# Minibinder design against a DUF4357 domain-containing protein

Target, a bacterial DUF4357 domain-containing protein: MGRKLTIYMLDGSATGPKTIEIGNWSGKAIYCPRAKLKSLLSRQEFDSPGIYFLRGQSESYEFDESIYIGEAEELRARLKQHIADRDFDSVICFLSKDEMLTKAHIKYLEARLISLSREANSSYVENSNTPKASRISEADISDMEYFIEQIRLILPTVGLNSLVVAAPHSVQSVSTEDNDPTYRIKSKSLNATMVETDGAFVVKAGSQANISTSNSISEGWLKIRKKLLEAEVLKKQGKYLVFTEDASFSSPSAASSVVLGRQAPGPVSWLNQDGITYKEVQESPNNI

Starting binder: EIEVEDVDFDDFELIDVLEITIIFGDDTTEITVFFYLDDDGERYYLVERSDNDGDDITYVAVDPEGNRIQIDFSLSADGESGTLFVDTNDYPN

Co-folded model of the target and the binder:
């Protein structure tokens, strides 16, 4: 039922080159710091087609890292070119040990991964456009989406967060409309309203949040609450914190955790006007 | 991190298990992550791994930004150590 991930430290160093494989999956990842890449390129795996992430520092204050996502029919030749023409600190490549990846597959993966990285909004995506995915069969799509699932598991293990959804951080209001789906926090003591619009989850001005936090709350949520207080988006008002303006969050769980002052799953923490959870609404979007 | 004795997992739903094997030279180290959900929908991540002295430890990892957990590990008792991250976005809200 679970997955088994195997990490091989090629030079016996936690920060050096490594290979990563997952049980019952034909794919393989190779991570390499830029400094070691030229010597590592002699490995046979680099004669394969694949996709790759080049990681660097972002010049934007909004992101700690930048990524470039590419594909190649021959990884060695493409990566040699990038050593000469791109500024990056490390690379991770993904290929298949059984050589089943076609040109159409790697173009599909590239397009999908660029799109997913932009949606996650955790890294600056250096790619200048989002290409359309290759047209491939439904069976191939299923296989490639499974391949992407394994990429999502592997990237954080080498410190790449490009597919990890960004923690919520916004002092800027996102405009909402009267027809947008609206939810209230499931709480006896707090009144908070969230509106879903354009893929964002907007906690409306006037919503309340707990002043206190549970012992289980993460440092990350505490940091976000402190940022909101410093920006005066949250202010202490009597027994509660109150949102002085609309605040945008990347997920329902981000919104509920900030409001409730604990790790709180959004799908069951937000209720529509009929008292139906966000999860139930999503499972039956055209219903009733 | 919190002590495993502070959390009663008997009533929690186990929603996934991730096994990680790290190989360096002739040595290996193993890490297991158990993904739990309580009745209030709060997530817990139980980690089993070896410490720097080779003893097994078990603890509850925290998810400070709501999207990933950090796991520190040792490559040998007196050798190198490292850090890896596990994405928690797959267990939404």
């Amino acid at each position: 039922m679970g997955r088994k991930l195997t990490i091989y430290m090629l030079d016996g160093s936690a920060t050096g080159p490594k290979t990563i494989e997952i049980g019952n999956w034909s794919g393989k990842a190779i991570y390499c710091p830029r400094a070691k890449l030229k010597s590592l390129l002699s490995r046979q795996e680099f004669d394969s087609p694949g996709i790759y992430f080049l990681r660097g520092q972002s010049e934007s204050y909004e992101f700690d890292e930048s990524i470039y996502i590419g594909e190649a029919e021959e990884l060695r030749a493409r990566l040699k070119q990038h050593i000469a023409d791109r500024d990056f600190d490390s690379v991770i490549c993904f290929l298949s040990k059984d050589e089943m990846l076609t040109k159409a597959h790697i173009k599909y993966l590239e397009a999908r991964l660029i799109s997913l990285s932009r949606e996650a909004n955790s890294s600056y995506v250096e790619n200048s456009n989002t290409p359309k995915a290759s047209r491939i069969s439904e069976a191939d799509i299923s296989d490639m989406e499974y391949f992407i699932e394994q990429i999502r598991l592997i990237l954080p293990t080498v410190g790449l967060n490009s597919l990890v959804v960004a923690a919520p951080h916004s002092v800027q209001s996102v405009s909402t409309e009267d027809n947008d789906p609206t939810y209230r926090i499931k709480s006896k003591s707090l009144n908070a309203t969230m509106v879903e619009t354009d893929g964002a989850f907007v906690v409306k001005a006037g919503s309340q949040a707990n002043i206190s936090t549970s012992n289980s709350i993460s440092e990350g949520w505490l940091k976000i609450r402190k940022k909101l207080l410093e920006a005066e988006v949250l202010k202490k008002q009597g027994k509660y914190l109150v949102f002085t303006e609309d605040a945008s969050f990347s997920s329902p769980s981000a919104a509920s955790s900030v409001v409730l002052g604990r790790q709180a799953p959004g799908p069951v923490s937000w209720l529509n006007q009929d008292g139906i959870t966000y999860k139930e609404v999503q499972e039956s979007p055209n219903n009733i | 991190e919190i002590e495993v004795e502070d959390v009663d997992f008997d009533d929690f739903e186990l929603i996934d298990v991730l096994e990680i094997t790290i190989i360096f030279g002739d040595d290996t180290t193993e890490i297991t992550v158990f993904f739990y959900l309580d009745d209030d929908g709060e997530r817990y991540y139980l980690v089993e791994r070896s410490d720097n002295d080779g003893d097994d430890i078990t603890y509850v990892a925290v998810d400070p930004e709501g999207n990933r957990i950090q796991i520190d590990f040792s490559l040998s008792a007196d050798g190198e150590s490292g850090t890896l991250f596990v994405d928690t976005n797959d267990y939404p809200n």

All structures and effects on binding described here are computed, and none has been checked by experiment.

## Strand 1 and the surrounding loops

Round 1 introduces F24L+L37V+L75F, and the variant outperforms the starting binder in silico. At the end of binder strand 1, F24 rests against target M9; L24 keeps that contact and also reaches target G12 and S13. Leucine may fit this loop better than a rigid ring, though the mutation is not tested alone. Binder position 75 loses target A14, binder I23 loses target T6, and position 37 stays off the interface. This variant becomes the template, the design on which further mutations are made.

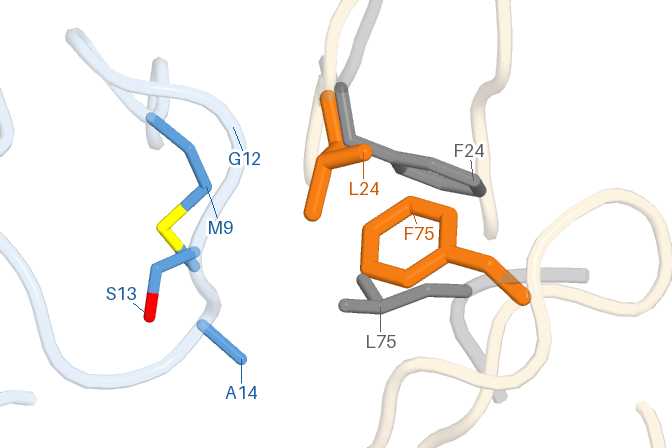
F24L and L75F beside target M9, G12, S13 and A14, with old side chains in gray, new ones in orange and target residues in blue. The close-ups each come from a single predicted structure, whose polar contacts are dashed; the text counts only contacts that most of the models share.

Round 2, G41Y+E80D+P92S, underperforms badly in silico and is dropped. Of the mutated residues, only E80 has a stable contact in the template, a hydrogen bond to the backbone of target A14. The shorter aspartate might not reach it, but the variant cannot be placed reliably enough to tell.

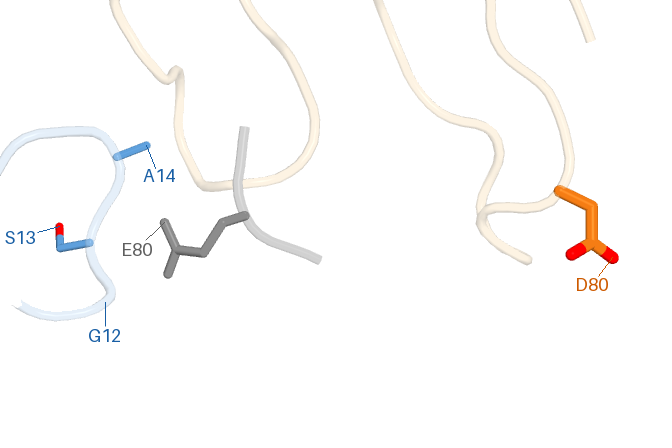
E80D near target G12, S13 and A14, with the variant laid onto the template's pose.

In round 3, L18H+D38Y+D90S is predicted to impair binding severely, so the template stays. Binder L18 lies against target R3 and L153, while D38 and D90 make no lasting contact. A polar histidine may suit that largely aliphatic patch poorly, although the model gives no dependable arrangement for the new complex.

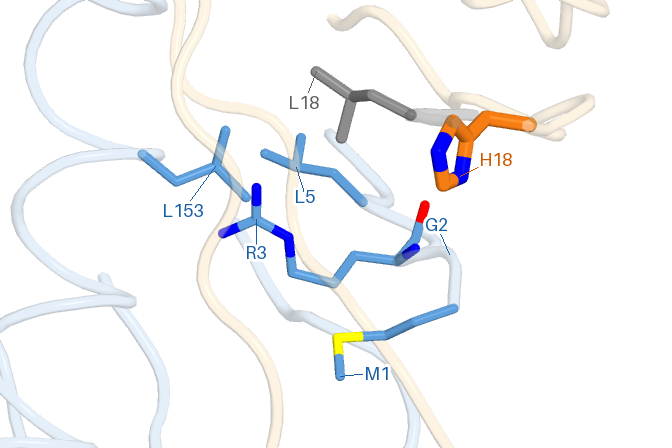
L18H overlaid on the template's pose, near target R3, L5 and L153.

Round 4 tries G66V+T88H+N93H, which underperforms in silico and is not kept. None of these loop positions holds the target before or after mutation. The binder shifts, its R68 gaining a hydrogen bond to the backbone of target L160 and its D87 meeting target P156. These contacts do not explain the decline.

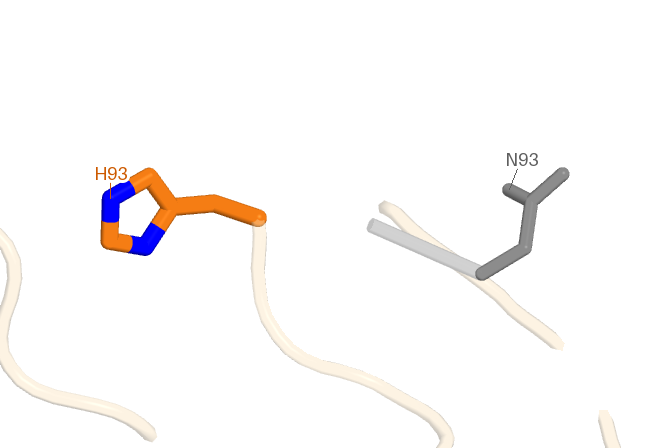
N93H with the old binder laid onto the new pose, and no target residue close enough to draw.

Round 5 combines L18F+L24Y+Y44W and is rejected, underperforming by a wide margin in silico. The binder moves, and its F18 adds target L5 to the contacts with R3 and L153. Binder Y24 hydrogen-bonds to the backbone of target G12 but gives up S13 and M9, the latter now met by binder F75. W44 stays clear of the target. The larger rings may keep strand 1 from seating well despite the new contacts.

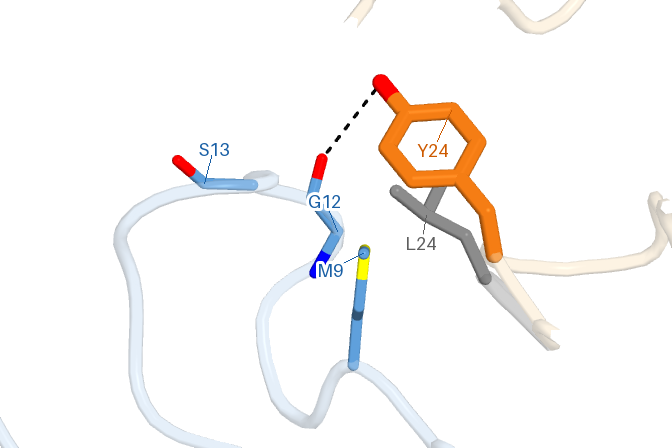
L24Y beside target M9, G12 and S13, with the old binder laid onto the new pose.

## Strands 5 and 6 and their neighboring loops

Round 6, R68Y+F73L+F85Y, is predicted to impair binding greatly and is discarded. Binder R68 hydrogen-bonds to target N161, whereas Y68 only grazes target H169. L73 lacks the contact that F73 makes with target M9. Y85 still leans on target P156 but loses the backbone hydrogen bond to it, and in the shifted pose binder D87 leaves target V164. Any of these losses could contribute.

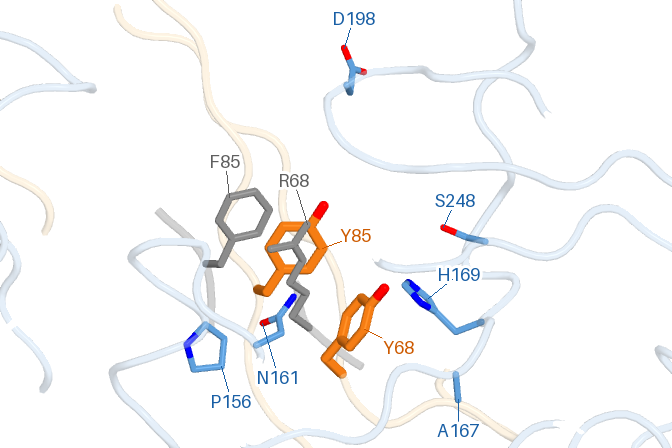
F85Y and R68Y among target residues including P156, N161 and H169.

With V17I+E65F+D90T, round 7 outperforms the template in silico. Binder E65 only brushes target A167 and W221, but F65 settles against target A167, A200, S248, F249 and S250. A patch of small side chains and an aromatic ring plausibly suits phenylalanine better than a charged glutamate. Binder T90 gains target R152, and I17 keeps the backbone hydrogen bonding to target R3.

The pose also adjusts, bringing binder V62 against target D198. Binder E1 forms a backbone hydrogen bond with that same residue, although this puts like charges close together. No mutation can be credited alone, and all three pass into the new template.

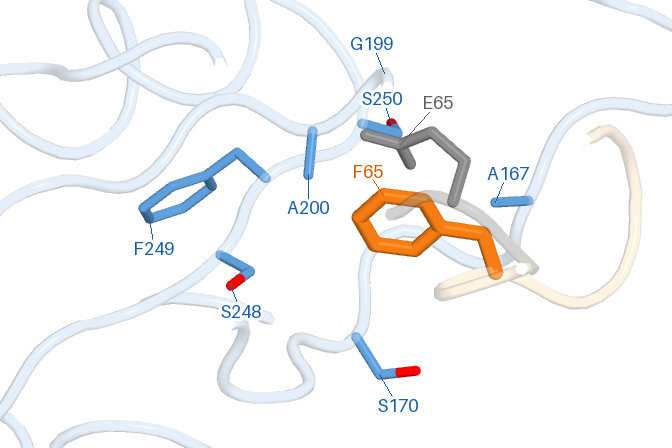
E65F with target A167, A200, S248, F249 and S250, the old binder laid onto the new pose.

Round 8 makes I15K+E80Q+G82V, which underperforms heavily in silico and is set aside. Position 80 leaves target A14, with glutamine hydrogen-bonding to target Y8 and M9 instead. V82 pairs with the backbone of target I7, and position 15 loses its faint touch on target M1. Target I7 and M9 pair with binder strand 1 in the template, so the new bonds reflect a different, apparently poorer, way of docking.

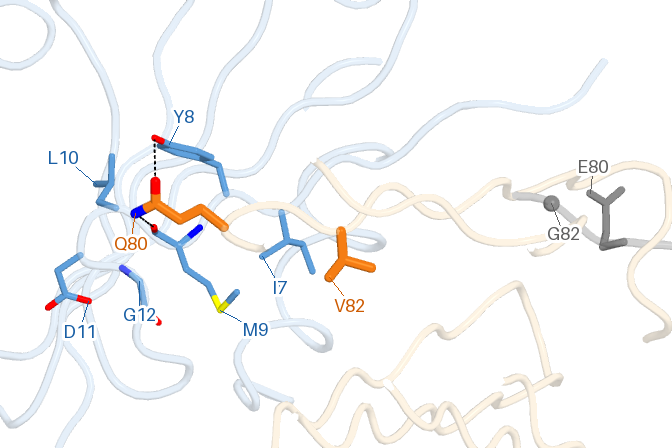
E80Q and G82V near target I7, Y8 and M9, with the old binder laid onto the new pose.

N52I+I57T+T88K, in round 9, is predicted to impair binding markedly, and the template is retained. These positions have no stable target contact in either design, yet the binder shifts and its E1 and V62 part from target D198. The effect may be indirect, through the binder's own shape.

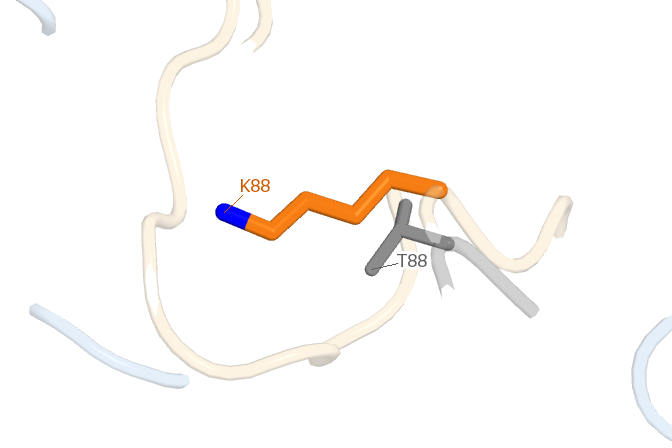
T88K, with the old binder superimposed on the new pose and no target residue near enough to show.

Round 10 tests R68L+E80Q+T88K, and the variant is dropped after underperforming sharply in silico. In the template, R68 hydrogen-bonds to target N161 and lies against V164, while E80 bonds to the backbone of target A14. Leucine cannot supply a side-chain hydrogen bond. However, the new placement is uncertain, and the other two mutations also appear in earlier rejected variants, so the cause remains open.

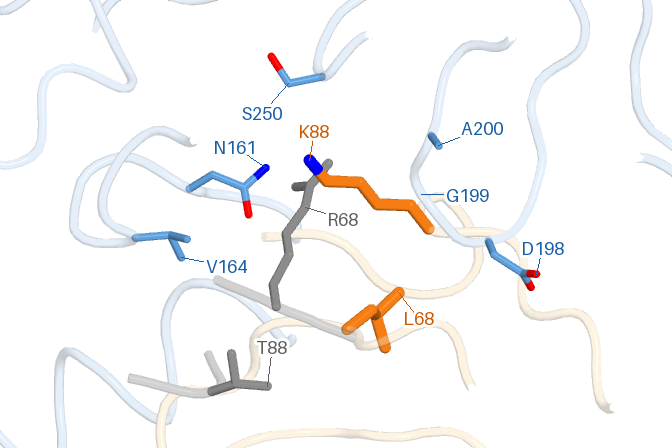
R68L and T88K laid onto the template's pose, with target residues including N161, V164 and D198.

## The paired strand and its flanking contacts

In round 11, I17G+L84M+N89D underperforms greatly in silico and is not adopted. Binder I17 pairs with target R3 through the backbone, L84 sits against target T157, and N89 skims target V165. Glycine is flexible and a poor strand former, so it may loosen the pairing, but there is no trustworthy model of the complex to confirm this.

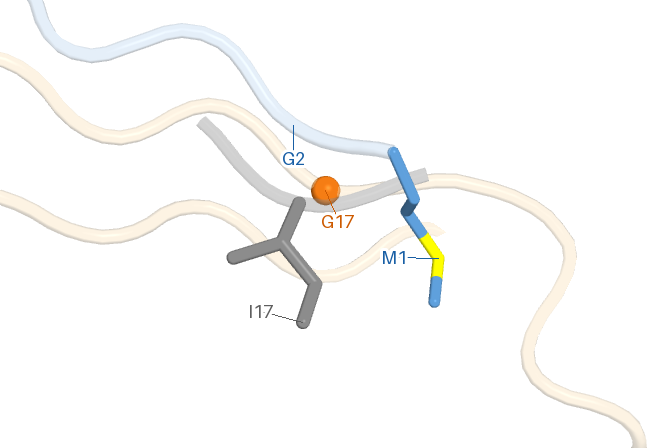
I17G near target M1 and G2, with the variant laid onto the template's pose.

Round 12, E1S+F73E+T83R, is predicted to impair binding strongly, leaving the template as it is. Binder E1 adjoins target D198, F73 covers target M9, and T83 has no steady partner. Where the variant sits is unresolved. Serine would remove the like-charge pairing, but burying a carboxylate beside methionine may cost much more than that saves.

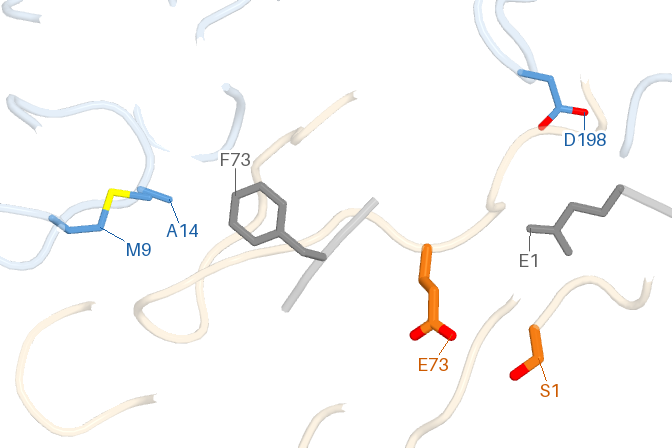
E1S and F73E overlaid on the template's pose, with target M9, A14 and D198.

Round 13 brings I15M+L18Y+E19D, which underperforms severely in silico and is discarded. In the template, I15 lightly touches target M1, L18 meets target R3 and L153, and E19 lies along target K4 while pairing with the backbone of R3 and L5. The variant finds no reliable position. Histidine, phenylalanine and tyrosine at position 18 all accompany large declines, suggesting that rings fit poorly there, though none is tested alone.

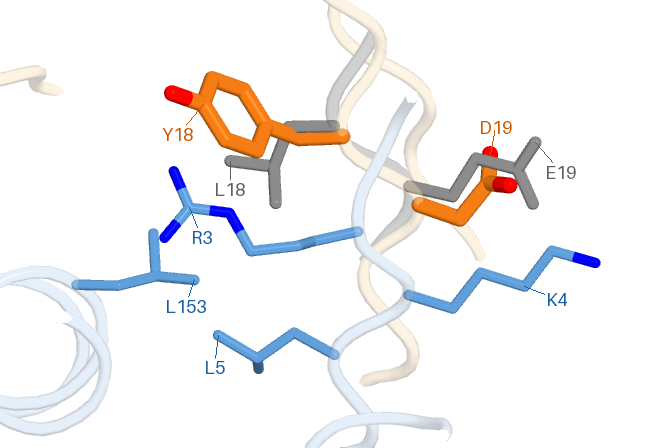
E19D and L18Y laid onto the template's pose, beside target R3, K4, L5 and L153.

D16L+E19P+N89L follows in round 14 and is predicted to impair binding drastically, so it goes no further. The template's D16 hydrogen-bonds to the backbone of target G2, and its N89 is marginal to the interface. Proline lacks the amide hydrogen that E19 offers to the target strand, making broken pairing a likely explanation, although the variant's docking is too uncertain to show it.

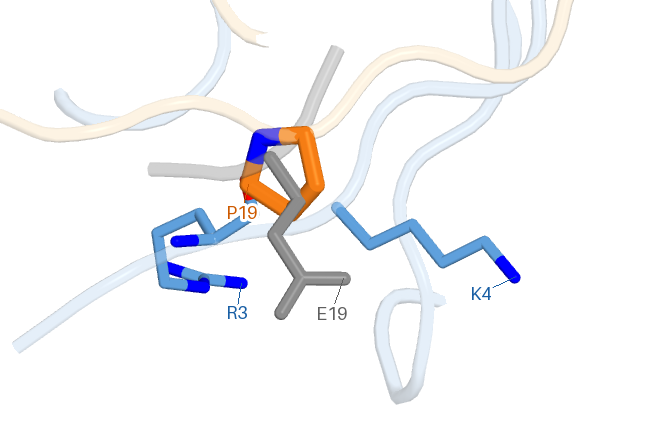
E19P beside target R3 and K4.

Round 15 applies E19D+L24I+S81V; the result underperforms substantially in silico, and the template stands. D19 preserves the contacts with target R3, K4 and L5, I24 keeps target M9 and G12 but loses S13, and position 81 still just grazes target A14. As the binder shifts, its F75 reaches target A14 while its E1 and V62 leave target D198. Even conservative mutations may therefore unsettle distant parts of the interface.

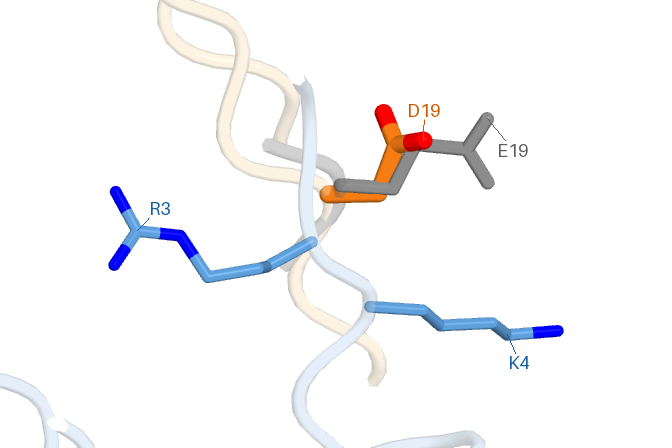
E19D beside target R3 and K4.

In round 16, E19Q+R68K+E80F is predicted to impair binding and is not carried forward. Q19 keeps the strand contacts, though it no longer offers an opposite charge to target K4. K68 retains target V164 without the hydrogen bond to N161, and F80 rests on target A14 without bonding to its backbone. The missing hydrogen bonds may outweigh any relief from the charge of binder E1 no longer lying close to target D198.

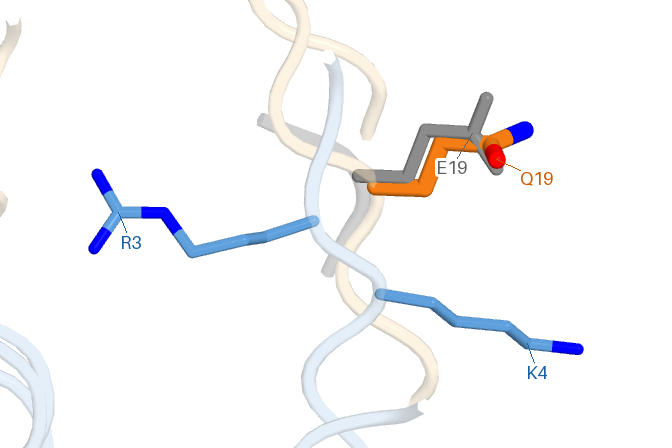
E19Q beside target R3 and K4.

Round 17, N67L+S81R+Y91E, underperforms by a large margin in silico and is rejected. Binder N67 lies against target V164 and hydrogen-bonds to the backbone of V165, whereas L67 hardly reaches either. Position 91 trades its packing against target R3 for a glancing contact with the like-charged target E149, and R81 remains peripheral. The pose moves, with binder F65 gaining target I224 and binder E1 and V62 losing target D198. The asparagine and tyrosine may both help hold the template in place.

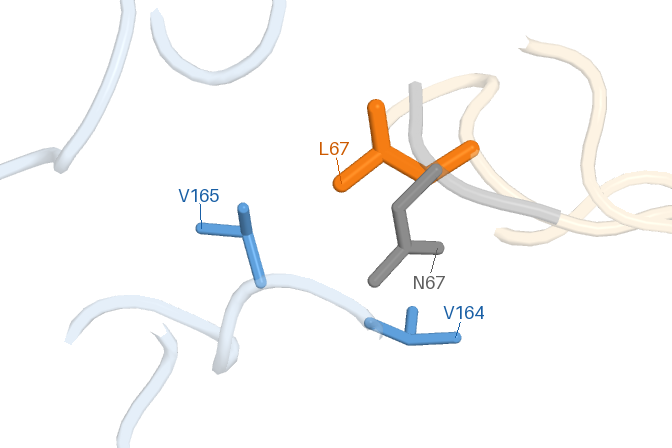
N67L near target V164 and V165, with the old binder laid onto the new pose.

## The whole interface

The best design is the round 7 template, which carries V17I+F24L+L37V+E65F+L75F+D90T. It far outperforms the starting binder in silico, and its interface is modeled with confidence.

Final binder: EIEVEDVDFDDFELIDILEITIILGDDTTEITVFFYVDDDGERYYLVERSDNDGDDITYVAVDPFGNRIQIDFSFSADGESGTLFVDTNTYPN

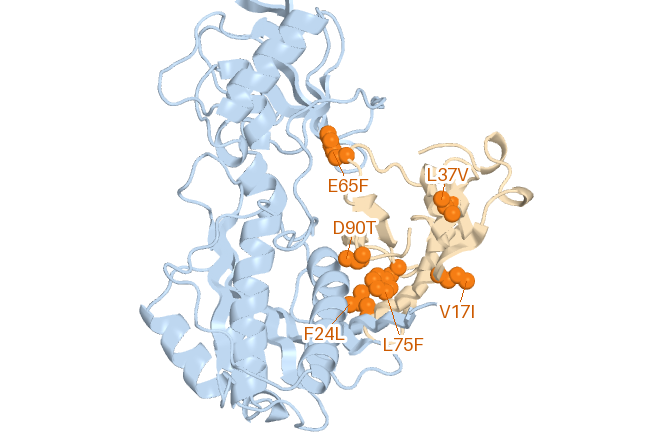
The final complex, with the target in pale blue, the binder in pale orange and side chains that differ from the start as orange spheres.

The predictions favor a binder whose residues 17 to 23 pair, backbone to backbone, with target R3, L5, I7 and M9. Aliphatic L18, I20, I22 and L24 line this strand, E19 lies beside target K4, and F73 helps cover target M9. Further along the binder, L84 and F85 meet target T157 and P156, F65 fills the patch around target A200 and F249, and T90 and Y91 rest on target R152 and R3. Hydrogen-bonding side chains appear preferred at binder N67, R68 and E80, which reach target V165, N161 and A14, respectively.

Because the mutations come in groups, preferences at single positions are inferences. With that limit, the predictions argue against glycine or proline in the paired strand, rings at 18 or 24, acidic residues at 65, 73 or 91, and replacements that sacrifice those side-chain hydrogen bonds. They also favor keeping the binder seated against target D198, as new contacts elsewhere do not rescue the variants that slide away from it.